The site on ribosome-associated translation inhibitor RaiA from Catellatospora posed a mixed chemical problem. A strand offered backbone groups that need precisely placed hydrogen-bond partners, while the helix beside it offered small and aliphatic side chains suited to nonpolar packing. The binder, a nanobody, had to accommodate both. Every structure below was a model, and each verdict on binding came from calculation rather than experiment.

Target sequence: MTSPVLADHPVQVRTYGRVPAELISYAARKVEVVLRHAPAPVLLVRIKLSHDRGAAPSEACVRVDVDVNGADVHVRAAAPTLIEAVDLMQRRLRARVQRVHRR

Starting nanobody: QVQLVESGGGPVEAGGSLRLSCAASGRTFSSINLAWFRQAPGKEREFLSVLSWSSGITSIADSVKGRFTMSRDPAKITVYLQMNGLKPEDTAVYYCAAAYLPGGILVIDENGYSDWGQGTQVTVSS

Predicted starting complex, target first:
């Protein structure tokens, strides 16, 4: 089932390096939870995931771009694992989305 | 696991059209996303389009928007890439790929795809 908030606009995912499908789904679900409570319609969601396991220390990065009724929200997070990076991203996205159109 | 077979490639004159087909067989799920990629000699594989089977939602790369369209056959698990206004720079091997994700999640990069066809050659002459 697609997210009710995103029914007309899919979540676009770009991956850099090998990212398992379950982690792609995890990231999308974490974003969806935030955007379900967005103060205005969500028109676009893009997620970029990377994990360089060859680096020492390993580094995972998540970037999210969201269009909330014409207002652009950009969030990024980095952590040793994708799960940690996604969780950090979700916290940051929630804070940024709640402040959209607060004028 | 799904098996993917591309067809419809071949030589075509510049300005011409081709329709590529990708037939999926074997064990498939409604969560399947089917995508088209291409790779020209010496270049990286390029995303062209993706279709979510469960939702019917598509996305198409800006580089080919207006010339290429993706569609599906509702009677069988087959997707099409209609290519119009072909140019010599469209010469490449065209690949079909599959990923399994909830509807509404469209992967636009090759690294998110687990199953690939063998490809079909498109050659556009000037």
């Amino acid at each position: 089932m697609t997210s009710p908030v995103l029914a007309d606009h899919p979540v676009q995912v770009r991956t850099y390096g090998r990212v398992p499908a379950e982690l792609i789904s995890y990231a999308a679900r974490k974003v969806e939870v935030v955007l379900r409570h967005a103060p205005a319609p969500v028109l676009l969601v893009r997620i970029k995931l990377s994990h360089d396991r060859g680096a020492a220390p390993s580094e995972a990065c998540v970037r999210v771009d969201v269009d909330v009724n014409g207002a652009d929200v950009h969030v990024r997070a980095a952590a040793p694992t994708l799960i940690e990076a996604v969780d950090l991203m979700q916290r940051r996205l929630r804070a940024r989305v709640q402040r959209v159109h607060r004028r | 696991q799904v098996q993917l077979v591309e067809s419809g490639g071949g030589p075509v004159e510049a300005g011409g059209s081709l329709r590529l087909s990708c037939a999926a067989s074997g064990r498939t799920f409604s969560s399947i996303n089917l995508a088209w990629f291409r790779q020209a000699p010496g270049k990286e594989r390029e995303f062209l389009s993706v279709l979510s089977w469960s939702s019917g939602i598509t996305s198409i790369a800006d580089s080919v928007k207006g010339r290429f369209t993706m569609s599906r056959d509702p009677a069988k698990i087959t997707v099409y890439l209609q290519m119009n206004g072909l140019k010599p720079e469209d010469t490449a091997v065209y690949y079909c790929a599959a990923a399994y994700l909830p509807g509404g999640i469209l992967v636009i990069d090759e690294n998110g795809y687990s199953d690939w066809g063998q490809g079909t050659q498109v050659t556009v002459s000037s």

Numbering is sequential along each chain, with no antibody scheme applied. In the starting model, the nanobody's CDR3 ran along the target strand from Val11 to Arg14 and reached the helix from Ala21 to Ala28, while CDR2 met Pro10 and Gln12. Each round altered the nanobody and was compared with the reference, the best design up to that point.

## Round 1: Thr28→Val

Thr28→Val was predicted to leave binding essentially unchanged. Neither side chain at this CDR1 position kept steady contact with the target, so exchanging a hydroxyl for a methyl probably mattered little. Elsewhere, the binder's Pro102 met target Ser25, and its Asn111 bonded to the target's Thr15 backbone. The starting design remained the reference.

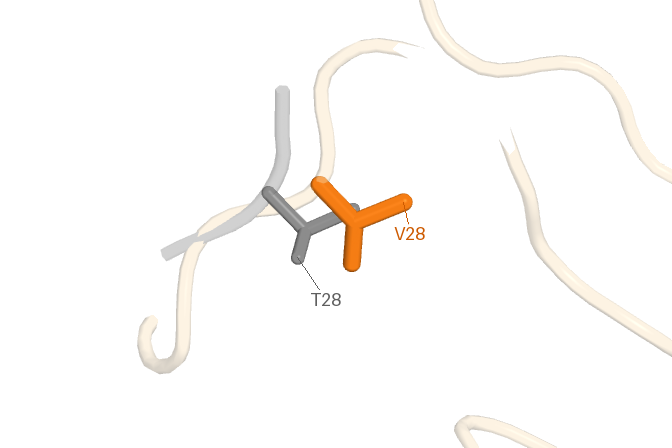
Thr28→Val, with the old side chain gray and the new one orange; target residues, blue in the close-ups, are too distant to appear here. Dashes in these pictures mark polar contacts in a single prediction; the text follows the consensus of the predictions, so the two can differ.

## Round 2: Gly104→Leu

Gly104→Leu underperformed in silico and was dropped. This CDR3 glycine had formed a main-chain hydrogen bond with target Val11, whereas the leucine variant could not be placed reliably on the target. A bulky hydrocarbon side chain may have disturbed the local loop shape.

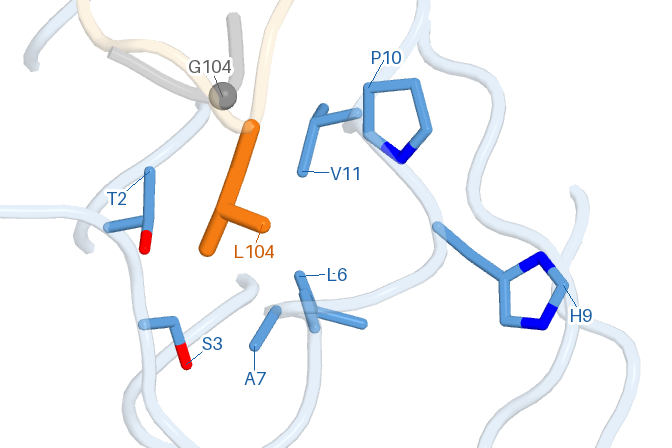
Gly104→Leu, overlaid on the earlier pose near target His9, Pro10 and Val11.

## Round 3: Gly103→Pro

Gly103→Pro brought neither a predicted gain nor a loss, and was not kept. The glycine had only grazed the target's Met1 and Thr2, and proline made no lasting contact, although the binder's neighboring Pro102 now rested on target Ser25. This part of CDR3 apparently tolerated a stiffer backbone.

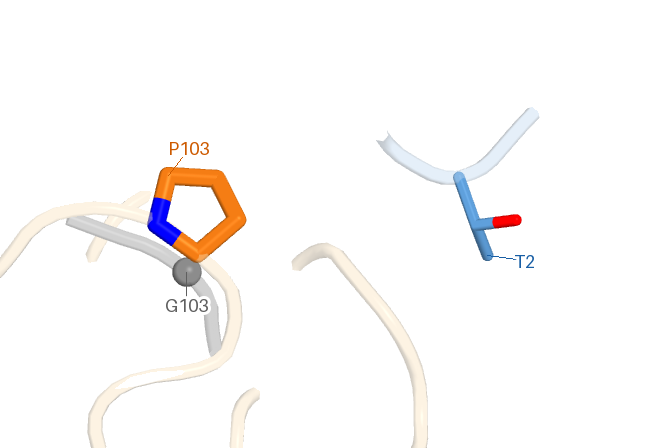
Gly103→Pro beside target Thr2.

## Round 4: Leu106→Arg

Leu106→Arg was predicted to weaken binding. The leucine had lain against target Pro10 while its backbone paired with Val11 and Val13; with arginine, no dependable binding mode emerged. A long, charged side chain was probably a poor partner for the nonpolar proline ring. Leucine stayed.

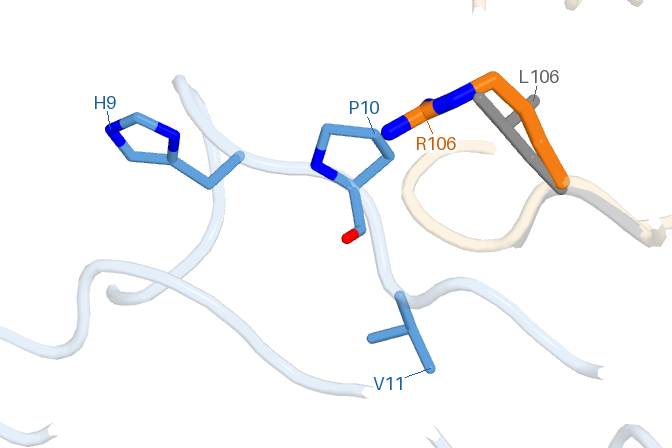
Leu106→Arg, overlaid on the earlier pose beside target His9, Pro10 and Val11.

## Round 5: Gly104→Asn

The Gly104→Asn variant was predicted to bind better and became the reference. Its backbone bond to target Val11 persisted and no new contact appeared, so the contacts did not explain the gain. Asparagine, like glycine, readily adopts turn conformations that leucine disfavors, which could account for their different fates.

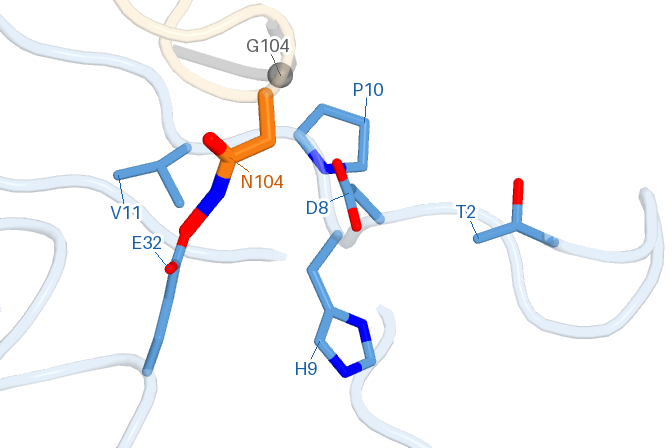
Gly104→Asn near target Asp8, His9, Pro10, Val11 and Glu32.

## Round 6: Asn104→Ile and Ile108→Asn

Together, Asn104→Ile and Ile108→Asn produced a large predicted loss and were discarded. Asn104 had bonded to the backbone of target Val11, and Ile108 to that of Val13 while also covering Gln12 and Arg14. The variant had no convincing pose. Either a strained turn or lost nonpolar packing could have been responsible.

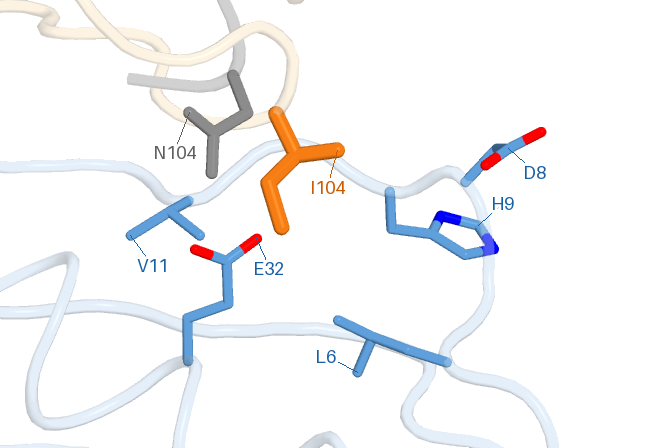
Asn104→Ile near target Leu6, Asp8, His9, Val11 and Glu32.

## Round 7: Val107→Asn and Asn111→Tyr

The variant with Val107→Asn and Asn111→Tyr was predicted to bind far worse, so the reference stood. Val107 had only brushed target Val13, while Asn111 had hydrogen-bonded to the Thr15 backbone. The new complex was too uncertain to interpret. Tyrosine may have been too large to replace the amide, but the effects of the substitutions could not be separated.

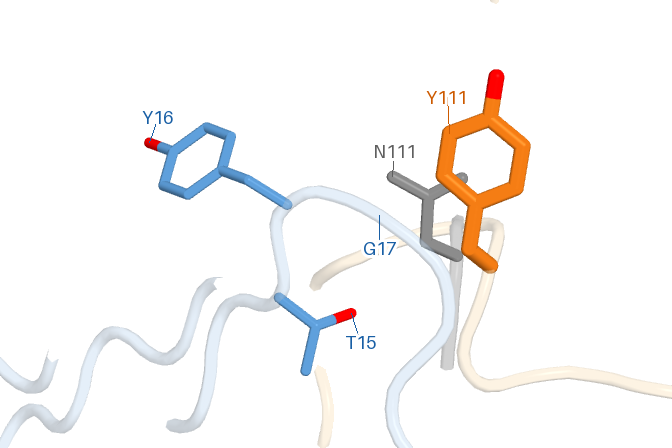
Asn111→Tyr beside target Thr15, Tyr16 and Gly17.

## Round 8: Ile105→Tyr and Ile108→Met

Combining Ile105→Tyr with Ile108→Met was expected to reduce affinity sharply, and neither was retained. Ile105 had rested on the target helix at Ala28, and Ile108 on the strand at Gln12 and Arg14. No trustworthy pose remained. An aromatic ring might have crowded the helix, or flexible methionine might have supported the strand less well.

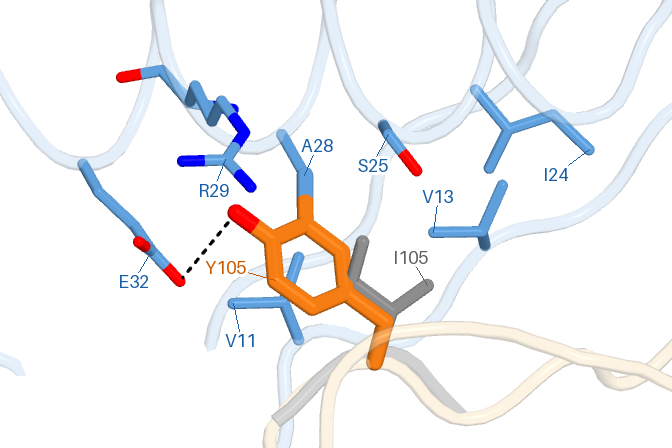
Ile105→Tyr among target Val11, Val13, Ile24, Ser25, Ala28 and Glu32.

## Round 9: Ile108→Leu

Ile108→Leu performed on a par with the reference in silico and was not adopted in this round. Leucine reproduced the packing on target Gln12 and Arg14 and the backbone bond to Val13. The aliphatic stems of those polar residues seemed to accept either isomer.

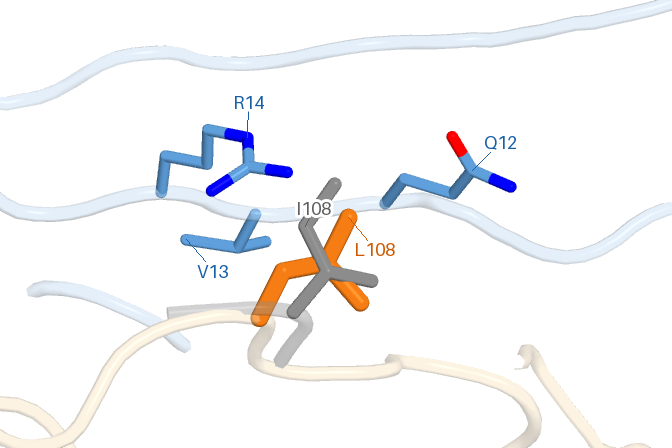
Ile108→Leu against target Gln12, Val13 and Arg14.

## Round 10: Asp109→Asn

Asp109→Asn was predicted to strengthen binding greatly, and it was carried forward. Like aspartate, asparagine lay against target Arg14, but it added a hydrogen bond to the Thr15 backbone. The binder's Asn111 also gained bonds to the target's Thr15 side chain and Gly17 backbone.

An acid might have seemed the natural neighbor for arginine, yet the aspartate had shown only packing there. An amide can donate a hydrogen bond, which a carboxylate cannot, and this plausibly helped organize the surrounding polar network.

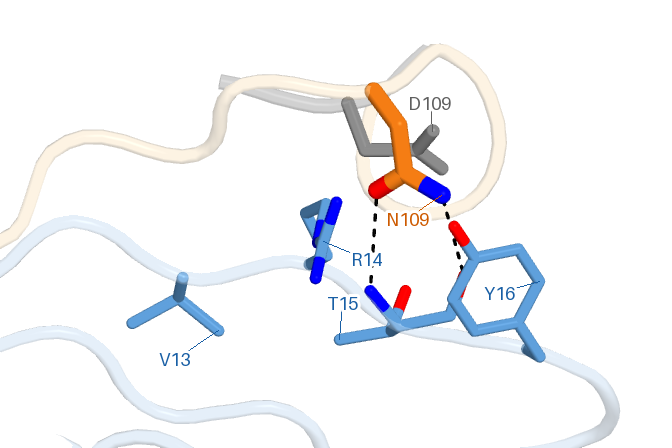
Asp109→Asn beside target Val13, Arg14, Thr15 and Tyr16.

## Round 11: Leu101→Val and Ile108→Leu

The pairing of Leu101→Val with Ile108→Leu outperformed the reference in silico and replaced it. Val101 kept contact with target Ile24 but gave up Ala21, while Leu108 preserved the isoleucine's contacts. The binder's Ile105 now reached target Val13 and Ile24, and its Asn111 met Tyr16, although its Ser59 lost a hydrogen bond to Gln12.

The smaller valine may have let the loop settle between helix and strand. It was never tested alone, however, and Ile108→Leu had been neutral only in an earlier background, so the gain belonged to the pair.

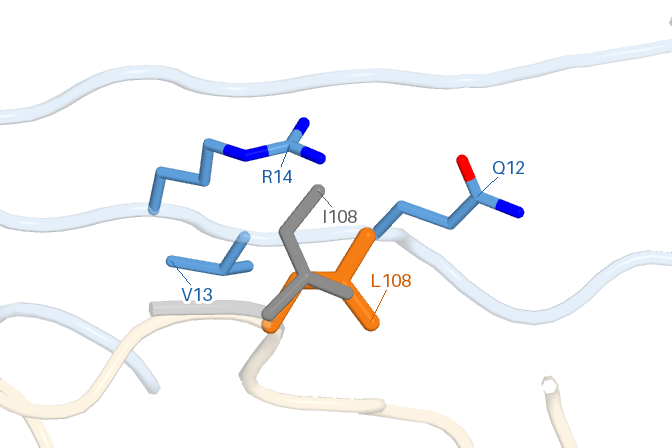
Ile108→Leu beside target Gln12, Val13 and Arg14.

## Round 12: Leu106→Val and Gly112→Phe

A steep predicted loss followed Leu106→Val with Gly112→Phe, and both were rejected. Leu106 had covered target Pro10 and paired with the strand, while the Gly112 backbone had bonded to target Thr15. The variant found no reliable placement. Valine may have been too short, or phenylalanine too bulky for the space glycine had occupied.

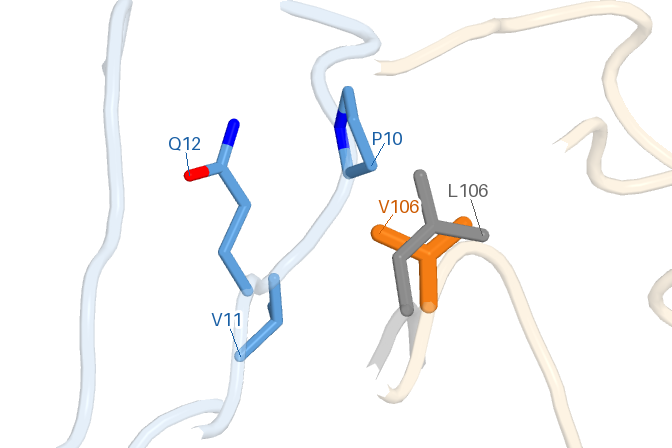
Leu106→Val near target Pro10, Val11 and Gln12.

## Round 13: Tyr100→Ser and Asn111→Asp

Tyr100→Ser with Asn111→Asp was expected to reduce affinity and was set aside. Position 100 only skimmed target Ala21 with either side chain. Asp111 retained contact with target Tyr16 and the Gly17 backbone but lost the asparagine's bonds to Thr15. That loss might have mattered, though removing tyrosine could also have changed the loop's internal support.

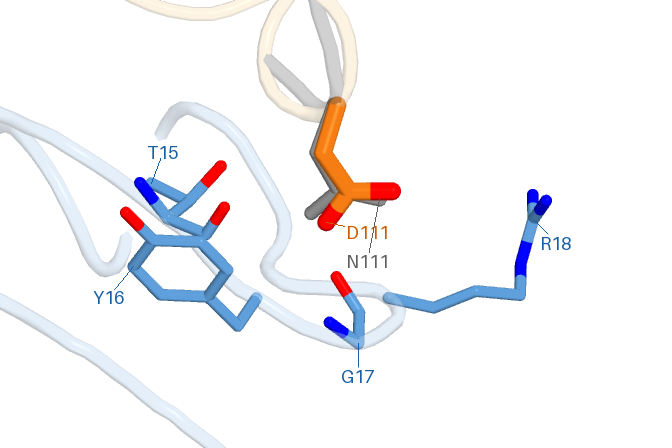
Asn111→Asp beside target Thr15, Tyr16, Gly17 and Arg18.

## Round 14: Ile57→Ser and Asn111→Asp

With Ile57→Ser and Asn111→Asp, predicted binding held roughly level, and the reference was unchanged. Ser57 in CDR2 still touched target Pro10, as the binder's Asn104 now did, while its Ile105 lost target Ile24. Asp111 gave up the Thr15 backbone bond but bonded to the target's Thr15 side chain and the Gly17 and Arg18 backbone. Aspartate thus appeared tolerable in some settings, perhaps when enough of the polar network survived.

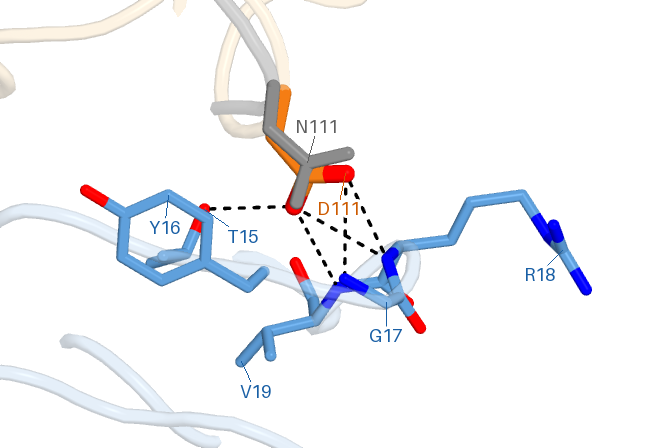
Asn111→Asp near target Thr15, Tyr16, Gly17, Arg18 and Val19.

## Round 15: Val101→Arg and Leu108→Phe

Val101→Arg together with Leu108→Phe underperformed badly in silico, and neither was kept. Val101 had contacted target Ile24, and Leu108 had lain across Gln12 and Arg14; afterward the binding mode was uncertain. Charge beside a nonpolar helix residue and a rigid ring against the strand were both plausible causes.

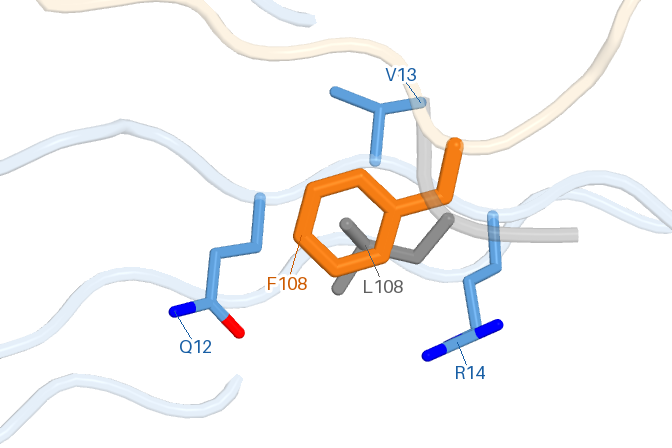
Leu108→Phe beside target Gln12, Val13 and Arg14.

## Round 16: Asn111→Ala

Asn111→Ala was predicted to weaken binding severely and was rejected. Asparagine had hydrogen-bonded to target Thr15 and Gly17 and leaned on Thr15 and Tyr16, whereas alanine scarcely reached Thr15. Because this substitution stood alone, it gave direct evidence that the asparagine side chain mattered in the model.

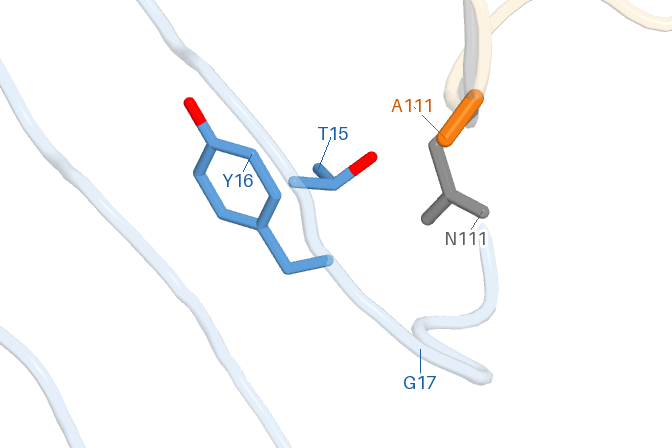
Asn111→Ala beside target Thr15, Tyr16 and Gly17.

## Round 17: Asn111→Pro

The Asn111→Pro variant was predicted to bind worse, leaving asparagine in place. Proline made only glancing contact with target Thr15 and Gly17, and its ring could not replace the amide's hydrogen bonds. The contacts did not reveal why the penalty was milder than with alanine.

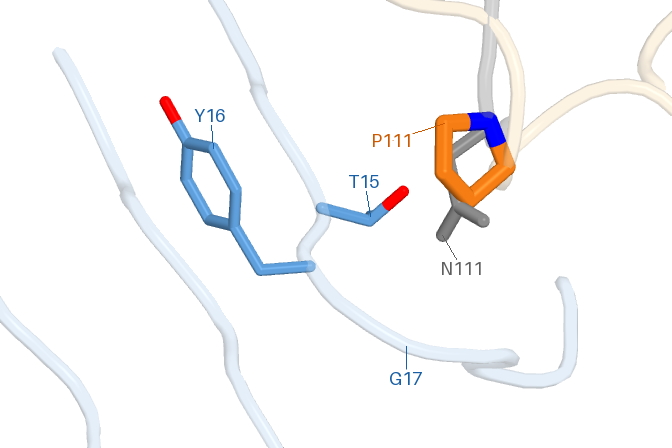
Asn111→Pro beside target Thr15, Tyr16 and Gly17.

## The resulting design

The best design came from round 11 and carried Leu101→Val, Gly104→Asn, Ile108→Leu and Asp109→Asn. It was predicted to bind far better than the starting nanobody, with a confidently modelled interface.

Final nanobody: QVQLVESGGGPVEAGGSLRLSCAASGRTFSSINLAWFRQAPGKEREFLSVLSWSSGITSIADSVKGRFTMSRDPAKITVYLQMNGLKPEDTAVYYCAAAYVPGNILVLNENGYSDWGQGTQVTVSS

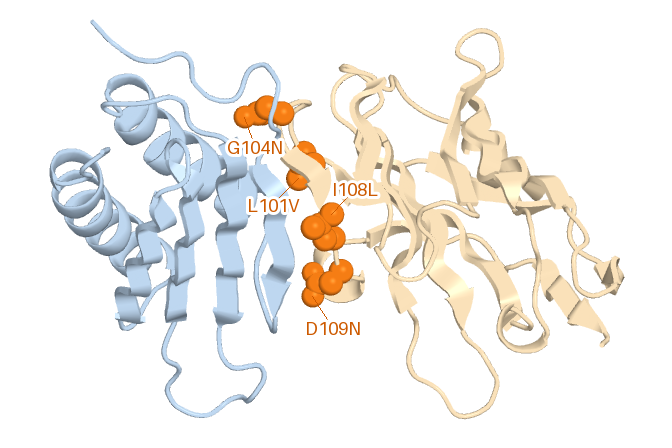
The whole final complex, with the target pale blue, the binder pale orange and the side chains that differ from the start as orange spheres.

The predictions favored a CDR3 that paired its backbone with target Val11 and Val13 through binder positions 104, 106 and 108. They preferred asparagine at 104, leucine at 106 against target Pro10, and leucine or isoleucine at 108 across Gln12 and Arg14. Toward the target helix, the favored design used compact nonpolar residues: Val101 on Ile24, Pro102 on Ser25, and Ile105 on Ile24 and Ala28. Around target Thr15 to Gly17, the models favored neutral amides at binder positions 109 and 111, accompanied by the backbone of Gly112.

The predictions argued most directly against leucine at 104, arginine at 106, a return to aspartate at 109, and alanine or proline at 111. Aromatic replacements at 105, 108, 111 and 112 also looked unfavorable, although each was tested only alongside another substitution.